Student: The target is a DUF4265 domain-containing protein from Cellulomonas, possibly a single domain of it, and the design is a 92-residue minibinder.

Target sequence: MPALHAYFPTDPDRDQEWAFESVRSTLAGADVTFDTKVNPFTRQANLKVAVDREYGQFHLTVSFEQGTAVDADLRTIADGLGAGFSRIRVLYGPDPDDDHTDVVVEVMDLFESFGPVLVYGADAERVFVDTLS

Starting binder: SDIEALRALMLGLIKVYMENGGRIREVEKYVEEHGEDIRRLARKYGVDVDEFFRRFEEAKRSGSPEDLRKAMRAMAEALRRLREVQYRLERQ

Predicted complex (target, then binder):
């Protein structure tokens, strides 16, 4: 499943609620609905986003994480960064005809606005943006 | 078809932007090669791309990554509009 990750320095003002509100504010529209769900197995909260358009539906799942597991994952992507990072993950539902690329651009634009930030395309296995220096 | 060609050109522009870390140089090359075709085909289908081109000129002048992001948001909105046009044409 395609996904974008944003890695950025941990900041107590940039917590899960901030992350979810940032996505809600960016993607808000008449054709978009939001719901926060807790996974019963992992107990992780996720923001579920549904984009309902006349030509089809598109779904995203947003999660927020921080701590040593995030730092370890970031080190597999980029060297020399140390510790103390948070991560927002946005996973995309099926879009085989690329009908919702505009939504992906909105997420990318949001992530870039966080700077300093590293934006990683998980399915492409590529760093798209690196302003963490 | 012309609508598929337009869609491919607009998606290609967004892909160049995303894959090159939001750097303007590669977007500039793409717009130089394909911008006139995008304008011509967009006009044929009544899709407004003028905001992208206006904002892109601003981004070229300023060198600002923020101005480039604004231009690319305008192109993404135009692409969404094109998909609506395509869907409606398929239903005729």

What is the site like?

Tutor: It centres on a target helix where Val104, Val105 and Met108 sit among the acidic Asp102, Glu106, Asp109 and Glu112. Nearby are loops carrying Glu54, Tyr55 and Asp97 to Asp99, and strand residues including Arg126 and Phe128. All structures and outcomes here come from computation, with nothing measured experimentally.

Student: Every swap is in the binder, and each trial builds on the current lead, initially the starting design. What does p.Arg7Tyr do?

Tutor: Arg7, in helix 1, hydrogen-bonds to the backbone of target Asp97 and Asp98 and forms a salt bridge with Asp99. The variant is predicted to bind more weakly, so Arg7 stays. Tyrosine keeps the hydrogen bonds but loses the bridge, suggesting that this acidic loop favors a positive charge.

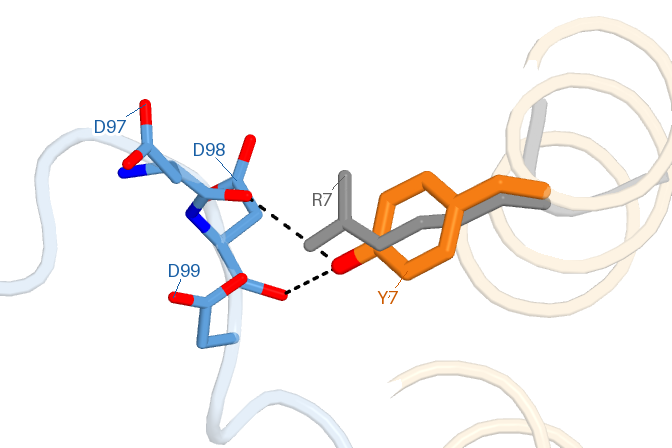
The p.Arg7Tyr swap beside target Asp97, Asp98 and Asp99, with the old side chain gray, the new one orange and target residues blue. In every panel, a dashed line is a polar contact in that particular model; some don't hold up in repeat predictions, and the text doesn't count them.

Student: What about p.Met18Leu with p.Glu19Asp?

Tutor: In helix 1, Met18 rests on target Val104, and the Glu19 backbone hydrogen-bonds to target Arg126. The pair is predicted to bind more tightly and becomes the current lead. Asp19 retains that bond, while Leu18 meets Val105 and Met108. Leucine may fit this hydrophobic patch better, but neither swap is tested alone.

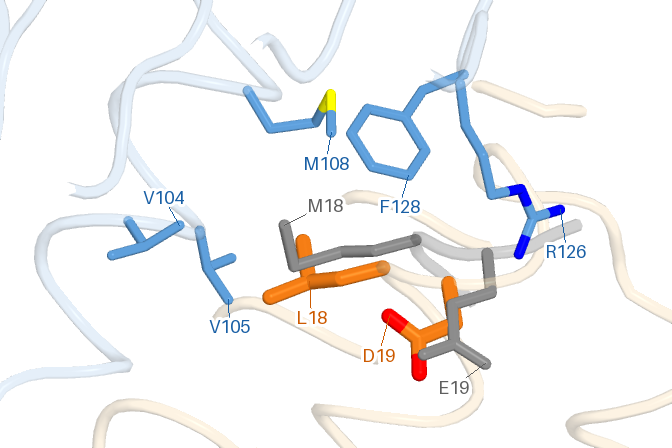
The p.Met18Leu and p.Glu19Asp swaps with target Val104, Val105, Met108, Arg126 and Phe128.

Student: And p.Asn20Phe?

Tutor: Asn20, in a loop, only grazes target Arg126. Predicted binding is essentially unchanged, and the current lead stands. Phenylalanine makes equally little contact, so its ring probably adds nothing.

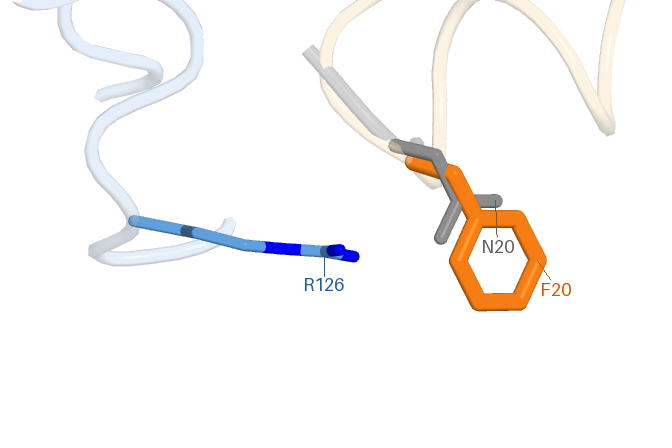
The p.Asn20Phe swap near target Arg126.

Student: How does p.Leu11Asn fare alongside p.Arg80Tyr?

Tutor: Leu11, in helix 1, lies against target Asp98 and Thr101. Arg80, in helix 4, touches target Asp102 and the like-charged Arg53. This design is predicted to bind much more weakly and is dropped. Asn11 hydrogen-bonds to Thr101 and the Asp98 backbone, while Tyr80 contacts Arg53 and Tyr55 but misses Asp102. Either lost nonpolar packing or lost charge could be responsible.

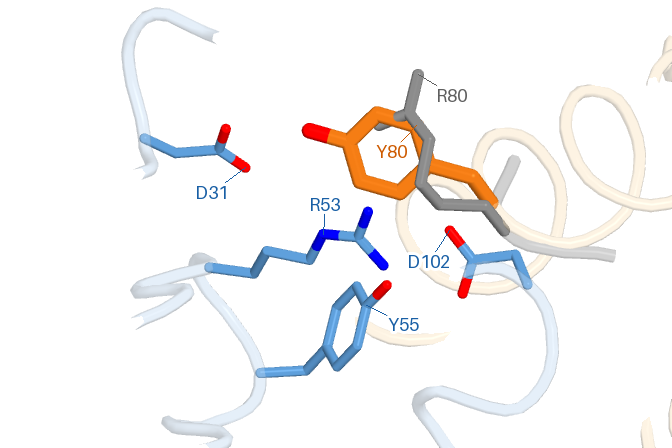
The p.Arg80Tyr swap with target Asp31, Arg53, Tyr55 and Asp102.

Student: What happens with p.Leu18Arg?

Tutor: Leu18 nestles against target Val105 and Met108. With arginine, the binder is predicted to bind more weakly, so leucine remains. Arg18 reaches Met108 and Phe128 but leaves Val105, and binder Lys15 loses a salt bridge to target Asp98. A charge probably suits this greasy patch poorly.

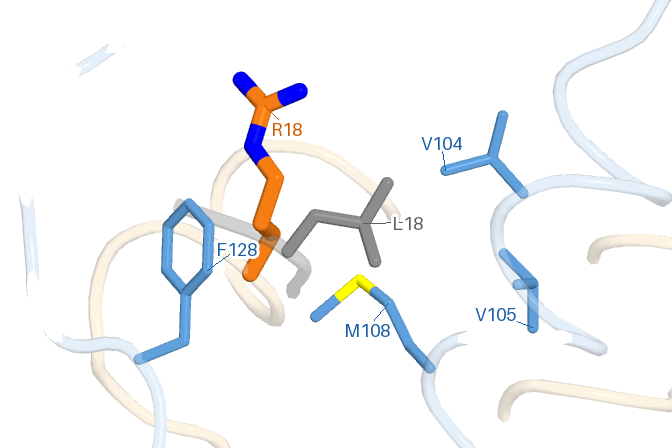
The p.Leu18Arg swap with target Val104, Val105, Met108 and Phe128.

Student: And p.Ile14Arg?

Tutor: Ile14, in helix 1, just brushes target Thr101 and Val105. The variant is predicted to bind far more weakly and is discarded. Arg14 leans on Thr101, but binder Leu11 loses Thr101, Leu18 trades Met108 for Phe128, and Lys15 loses its bridge. Although Asp19 gains a bridge to target Arg126, the long side chain seems to disturb the helix's seating.

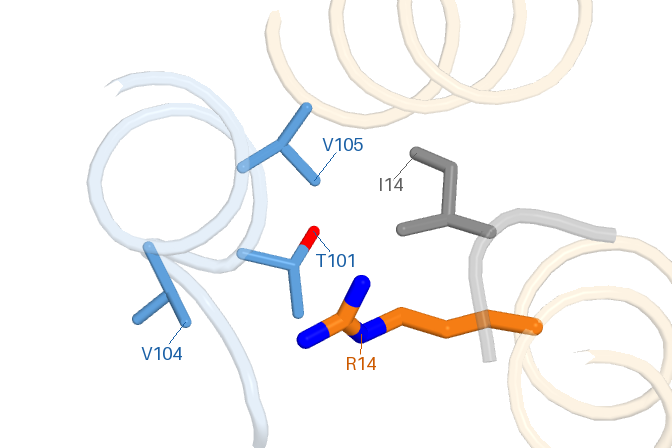
The p.Ile14Arg swap with target Thr101, Val104 and Val105.

Student: What does p.Arg80Leu give?

Tutor: Arg80 sits against target Arg53 and Asp102. Leucine there is predicted to bind much more weakly, so arginine stays. Leu80 touches Arg53 and Tyr55 but not Asp102, and binder Ala76 comes off target Val105. Having a positive charge by Asp102 apparently outweighs any repulsion from Arg53.

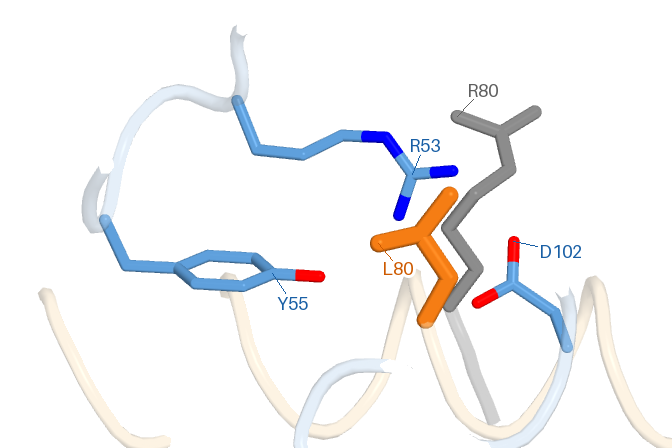
The p.Arg80Leu swap with target Arg53, Tyr55 and Asp102.

Student: How about p.Arg88Asn?

Tutor: Arg88, late in helix 4, forms a salt bridge with target Glu54. The swap is not kept, as the design is predicted to bind more weakly. Short, neutral asparagine hardly reaches Glu54, and the missing bridge is the likely cost.

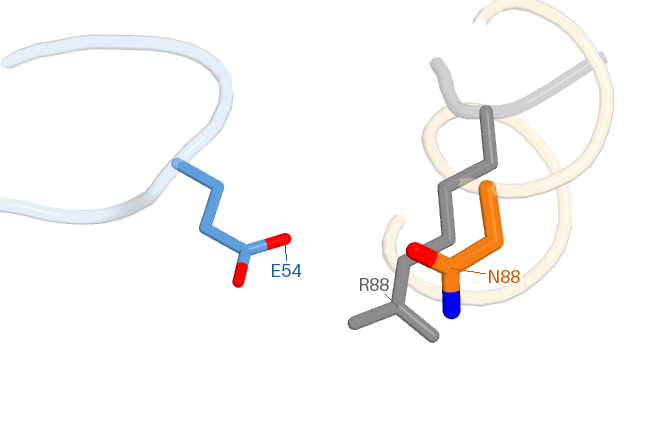
The p.Arg88Asn swap near target Glu54.

Student: And p.Arg73Asn?

Tutor: Arg73, in helix 4, bridges to both Glu106 and Asp109 of the target. This variant is also predicted to bind more weakly and is set aside. Asn73 hydrogen-bonds to Asp109, probably a poor substitute for pairing with both acids.

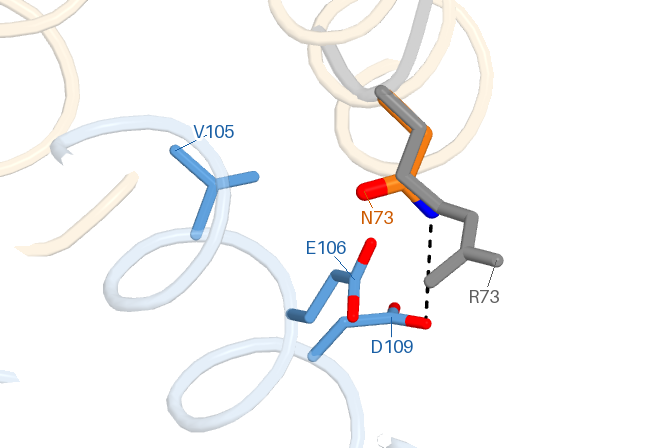
The p.Arg73Asn swap with target Val105, Glu106 and Asp109.

Student: What comes of p.Arg83Lys?

Tutor: Arg83, in helix 4, lies along target Tyr55 and pairs with Asp99. The variant is predicted to bind about equally well, leaving the current lead in place. Lysine preserves both interactions, so either long, positive side chain seems to serve.

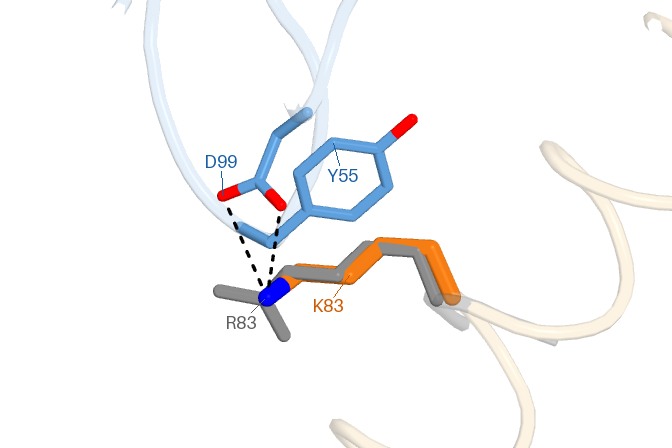
The p.Arg83Lys swap with target Tyr55 and Asp99.

Student: What about p.Gly21Pro?

Tutor: Gly21, in the loop after helix 1, skims target Phe128 and Val129. With proline the design is predicted to bind more tightly, making it the current lead. The ring settles against Met108, Phe128 and Val129, plausibly burying more hydrophobic surface, and it may also stiffen the loop.

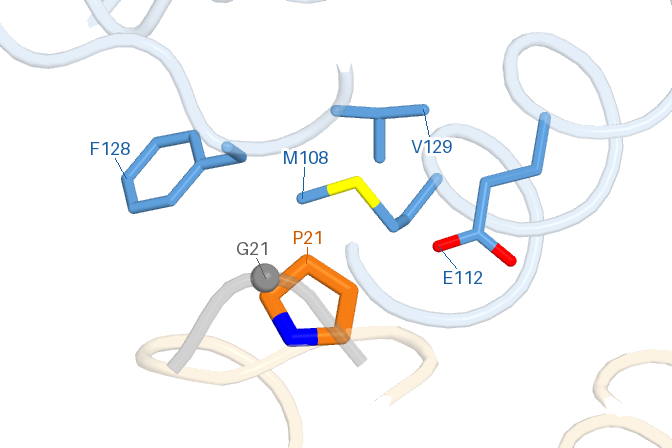
The p.Gly21Pro swap with target Met108, Glu112, Phe128 and Val129.

Student: And p.Arg83Tyr together with p.Arg88Glu?

Tutor: These arginines pair with target Asp99 and Glu54, respectively. The combination is predicted to bind far more weakly and is abandoned. Tyr83 still touches Tyr55 and Asp99 and hydrogen-bonds to the Asp98 backbone, but both bridges vanish, and Glu88 faces a like charge in Glu54. Binder Arg7 also loses its Asp99 bridge. Poorer charge matching probably explains it, though the swaps' shares are unknown.

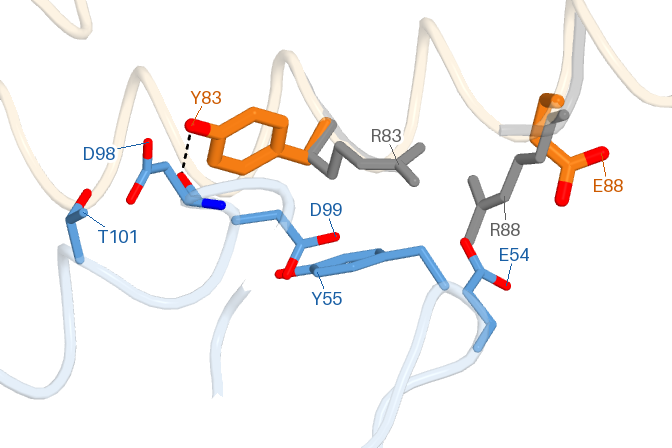
The p.Arg83Tyr and p.Arg88Glu swaps with target Glu54, Tyr55, Asp98, Asp99 and Thr101.

Student: How does p.Arg73Phe fare?

Tutor: Arg73 still pairs with target Glu106 and Asp109. Phenylalanine yields a design predicted to bind more weakly, so it is passed over. The ring touches both acids but cannot complement their charge.

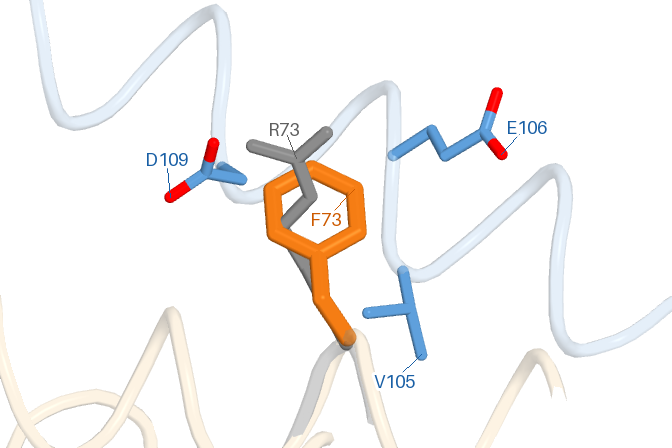
The p.Arg73Phe swap with target Val105, Glu106 and Asp109.

Student: And p.Arg73Trp?

Tutor: It replaces the same bridging arginine. Again the variant is predicted to bind more weakly, and Arg73 remains. Tryptophan rests on target Asp109 and hydrogen-bonds to it, but as with asparagine and phenylalanine, the absent charge looks like the problem.

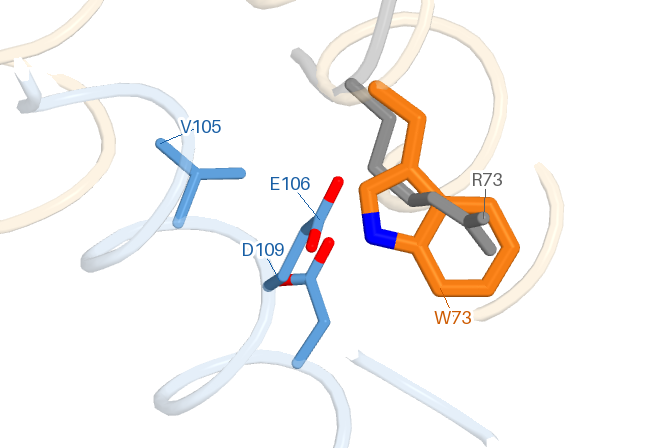
The p.Arg73Trp swap with target Val105, Glu106 and Asp109.

Student: What does p.Arg80Gln do?

Tutor: Arg80 contacts target Arg53 and Asp102. The glutamine version is predicted to bind more weakly and goes no further. It touches only Arg53. Like tyrosine and leucine, it loses Asp102, which suggests that this contact matters.

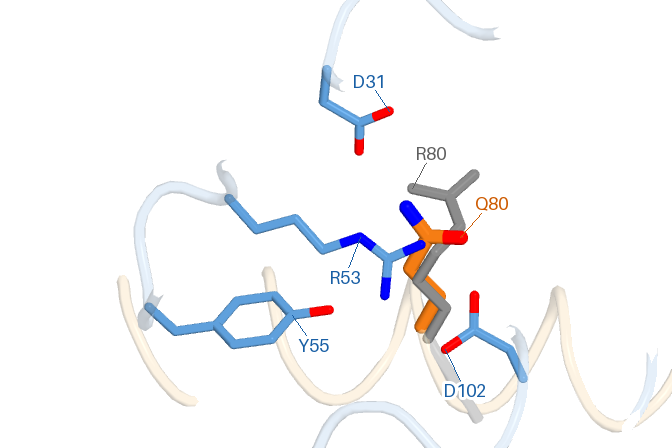
The p.Arg80Gln swap with target Asp31, Arg53, Tyr55 and Asp102.

Student: What about p.Arg7Leu with p.Arg73His?

Tutor: Arg7 grips the target's Asp97 to Asp99 loop, and Arg73 bridges Glu106 and Asp109. Together the swaps give a design predicted to bind much more weakly, and neither is kept. Leu7 has no lasting contact, and mostly neutral His73 hydrogen-bonds to Glu106 without a salt bridge. Both charge losses probably contribute, given the earlier single swaps at these positions.

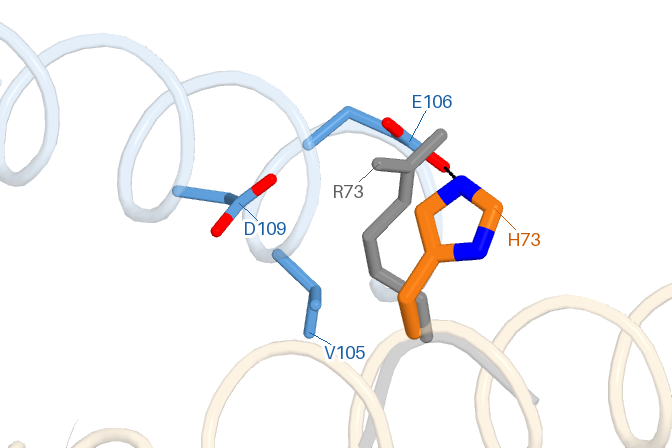
The p.Arg73His swap with target Val105, Glu106 and Asp109.

Student: And p.Leu11Phe with p.Asp19Asn?

Tutor: Leu11 sits on target Asp98 and Thr101, and the Asp19 backbone bonds to target Arg126. The pair is predicted to bind far more weakly, so the current lead holds. Both new residues keep those contacts, but binder Lys15 loses Asp98 and Pro21 loses Met108. Added bulk or the removed charge might shift the helix, but the two cannot be separated.

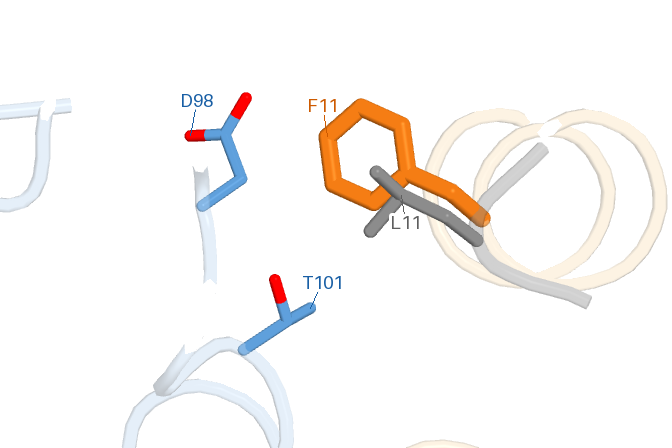
The p.Leu11Phe swap with target Asp98 and Thr101.

Student: What happens with p.Arg25Glu, p.Lys70Glu and p.Glu77Ser?

Tutor: Arg25, in helix 2, and Lys70 and Glu77, in helix 4, have no persistent target contacts. This design is predicted to bind more tightly and takes over as the current lead. The new residues make none either. Elsewhere, binder Tyr17 gains a hydrogen bond to target Asp109 and Arg80 a bridge to Asp31, while Arg69 loses its Asp109 bridge. The effect seems indirect, and the contacts don't reveal which swap causes it.

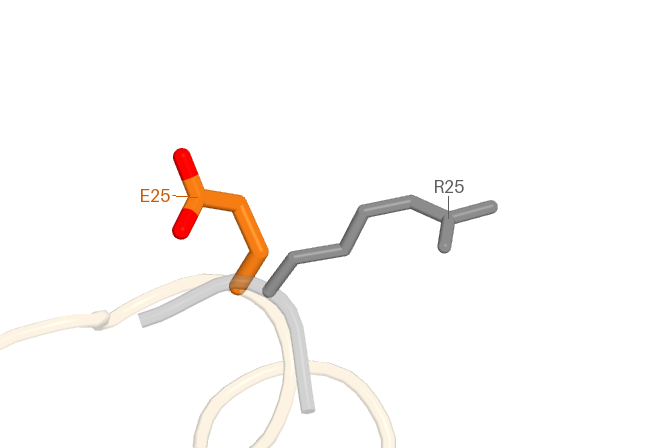
The p.Arg25Glu swap, with no target residue close enough to draw.

Student: How about p.Ile14Gln, p.Gly22Ala and p.Arg80Gln?

Tutor: Ile14 now rests on target Val105, loop residue Gly22 grazes Glu112, and Arg80 pairs with Asp31 while touching Arg53 and Asp102. The variant is predicted to bind much more weakly and is dropped. Gln14 keeps Val105 and hydrogen-bonds to Thr101, Ala22 adds little, Gln80 retains only Arg53, and binder Pro21 loses Phe128. Gln80 was unfavorable alone, so it probably explains part of the loss.

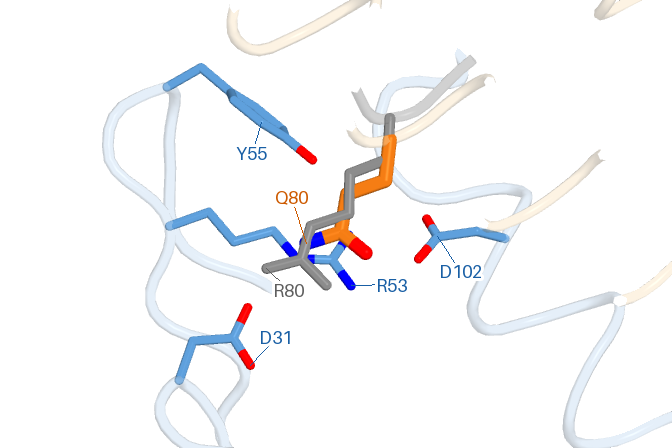
The p.Arg80Gln swap with target Asp31, Arg53, Tyr55 and Asp102.

Student: Which design comes out best overall?

Tutor: The one carrying p.Met18Leu, p.Glu19Asp, p.Gly21Pro, p.Arg25Glu, p.Lys70Glu and p.Glu77Ser. It is predicted to bind far more tightly than the start, with a confidently modelled interface.

Final binder: SDIEALRALMLGLIKVYLDNPGRIEEVEKYVEEHGEDIRRLARKYGVDVDEFFRRFEEAKRSGSPEDLREAMRAMASALRRLREVQYRLERQ

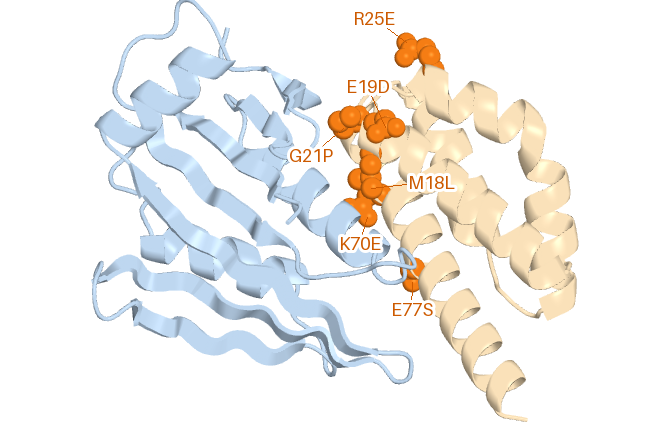
The final complex, target pale blue and binder pale orange, with side chains that differ from the start as orange spheres.

Student: So what does this target want from a binder?

Tutor: The predictions favor positive side chains facing its acids: binder Arg7 at the Asp97 to Asp99 loop, Arg73 at Glu106 and Asp109, Arg80 at Asp31 and Asp102, arginine or lysine at position 83 by Asp99, and Arg88 at Glu54. They also favor modest nonpolar side chains, with binder Leu11, Ile14, Leu18 and Pro21 covering the target surface from Thr101 through Val105 and Met108 to Phe128, though the evidence for Leu11 comes only from paired swaps. They disfavor trading those salt bridges for rings or neutral hydrogen bonds, and placing arginine at binder position 14 or 18, against the hydrophobic patch.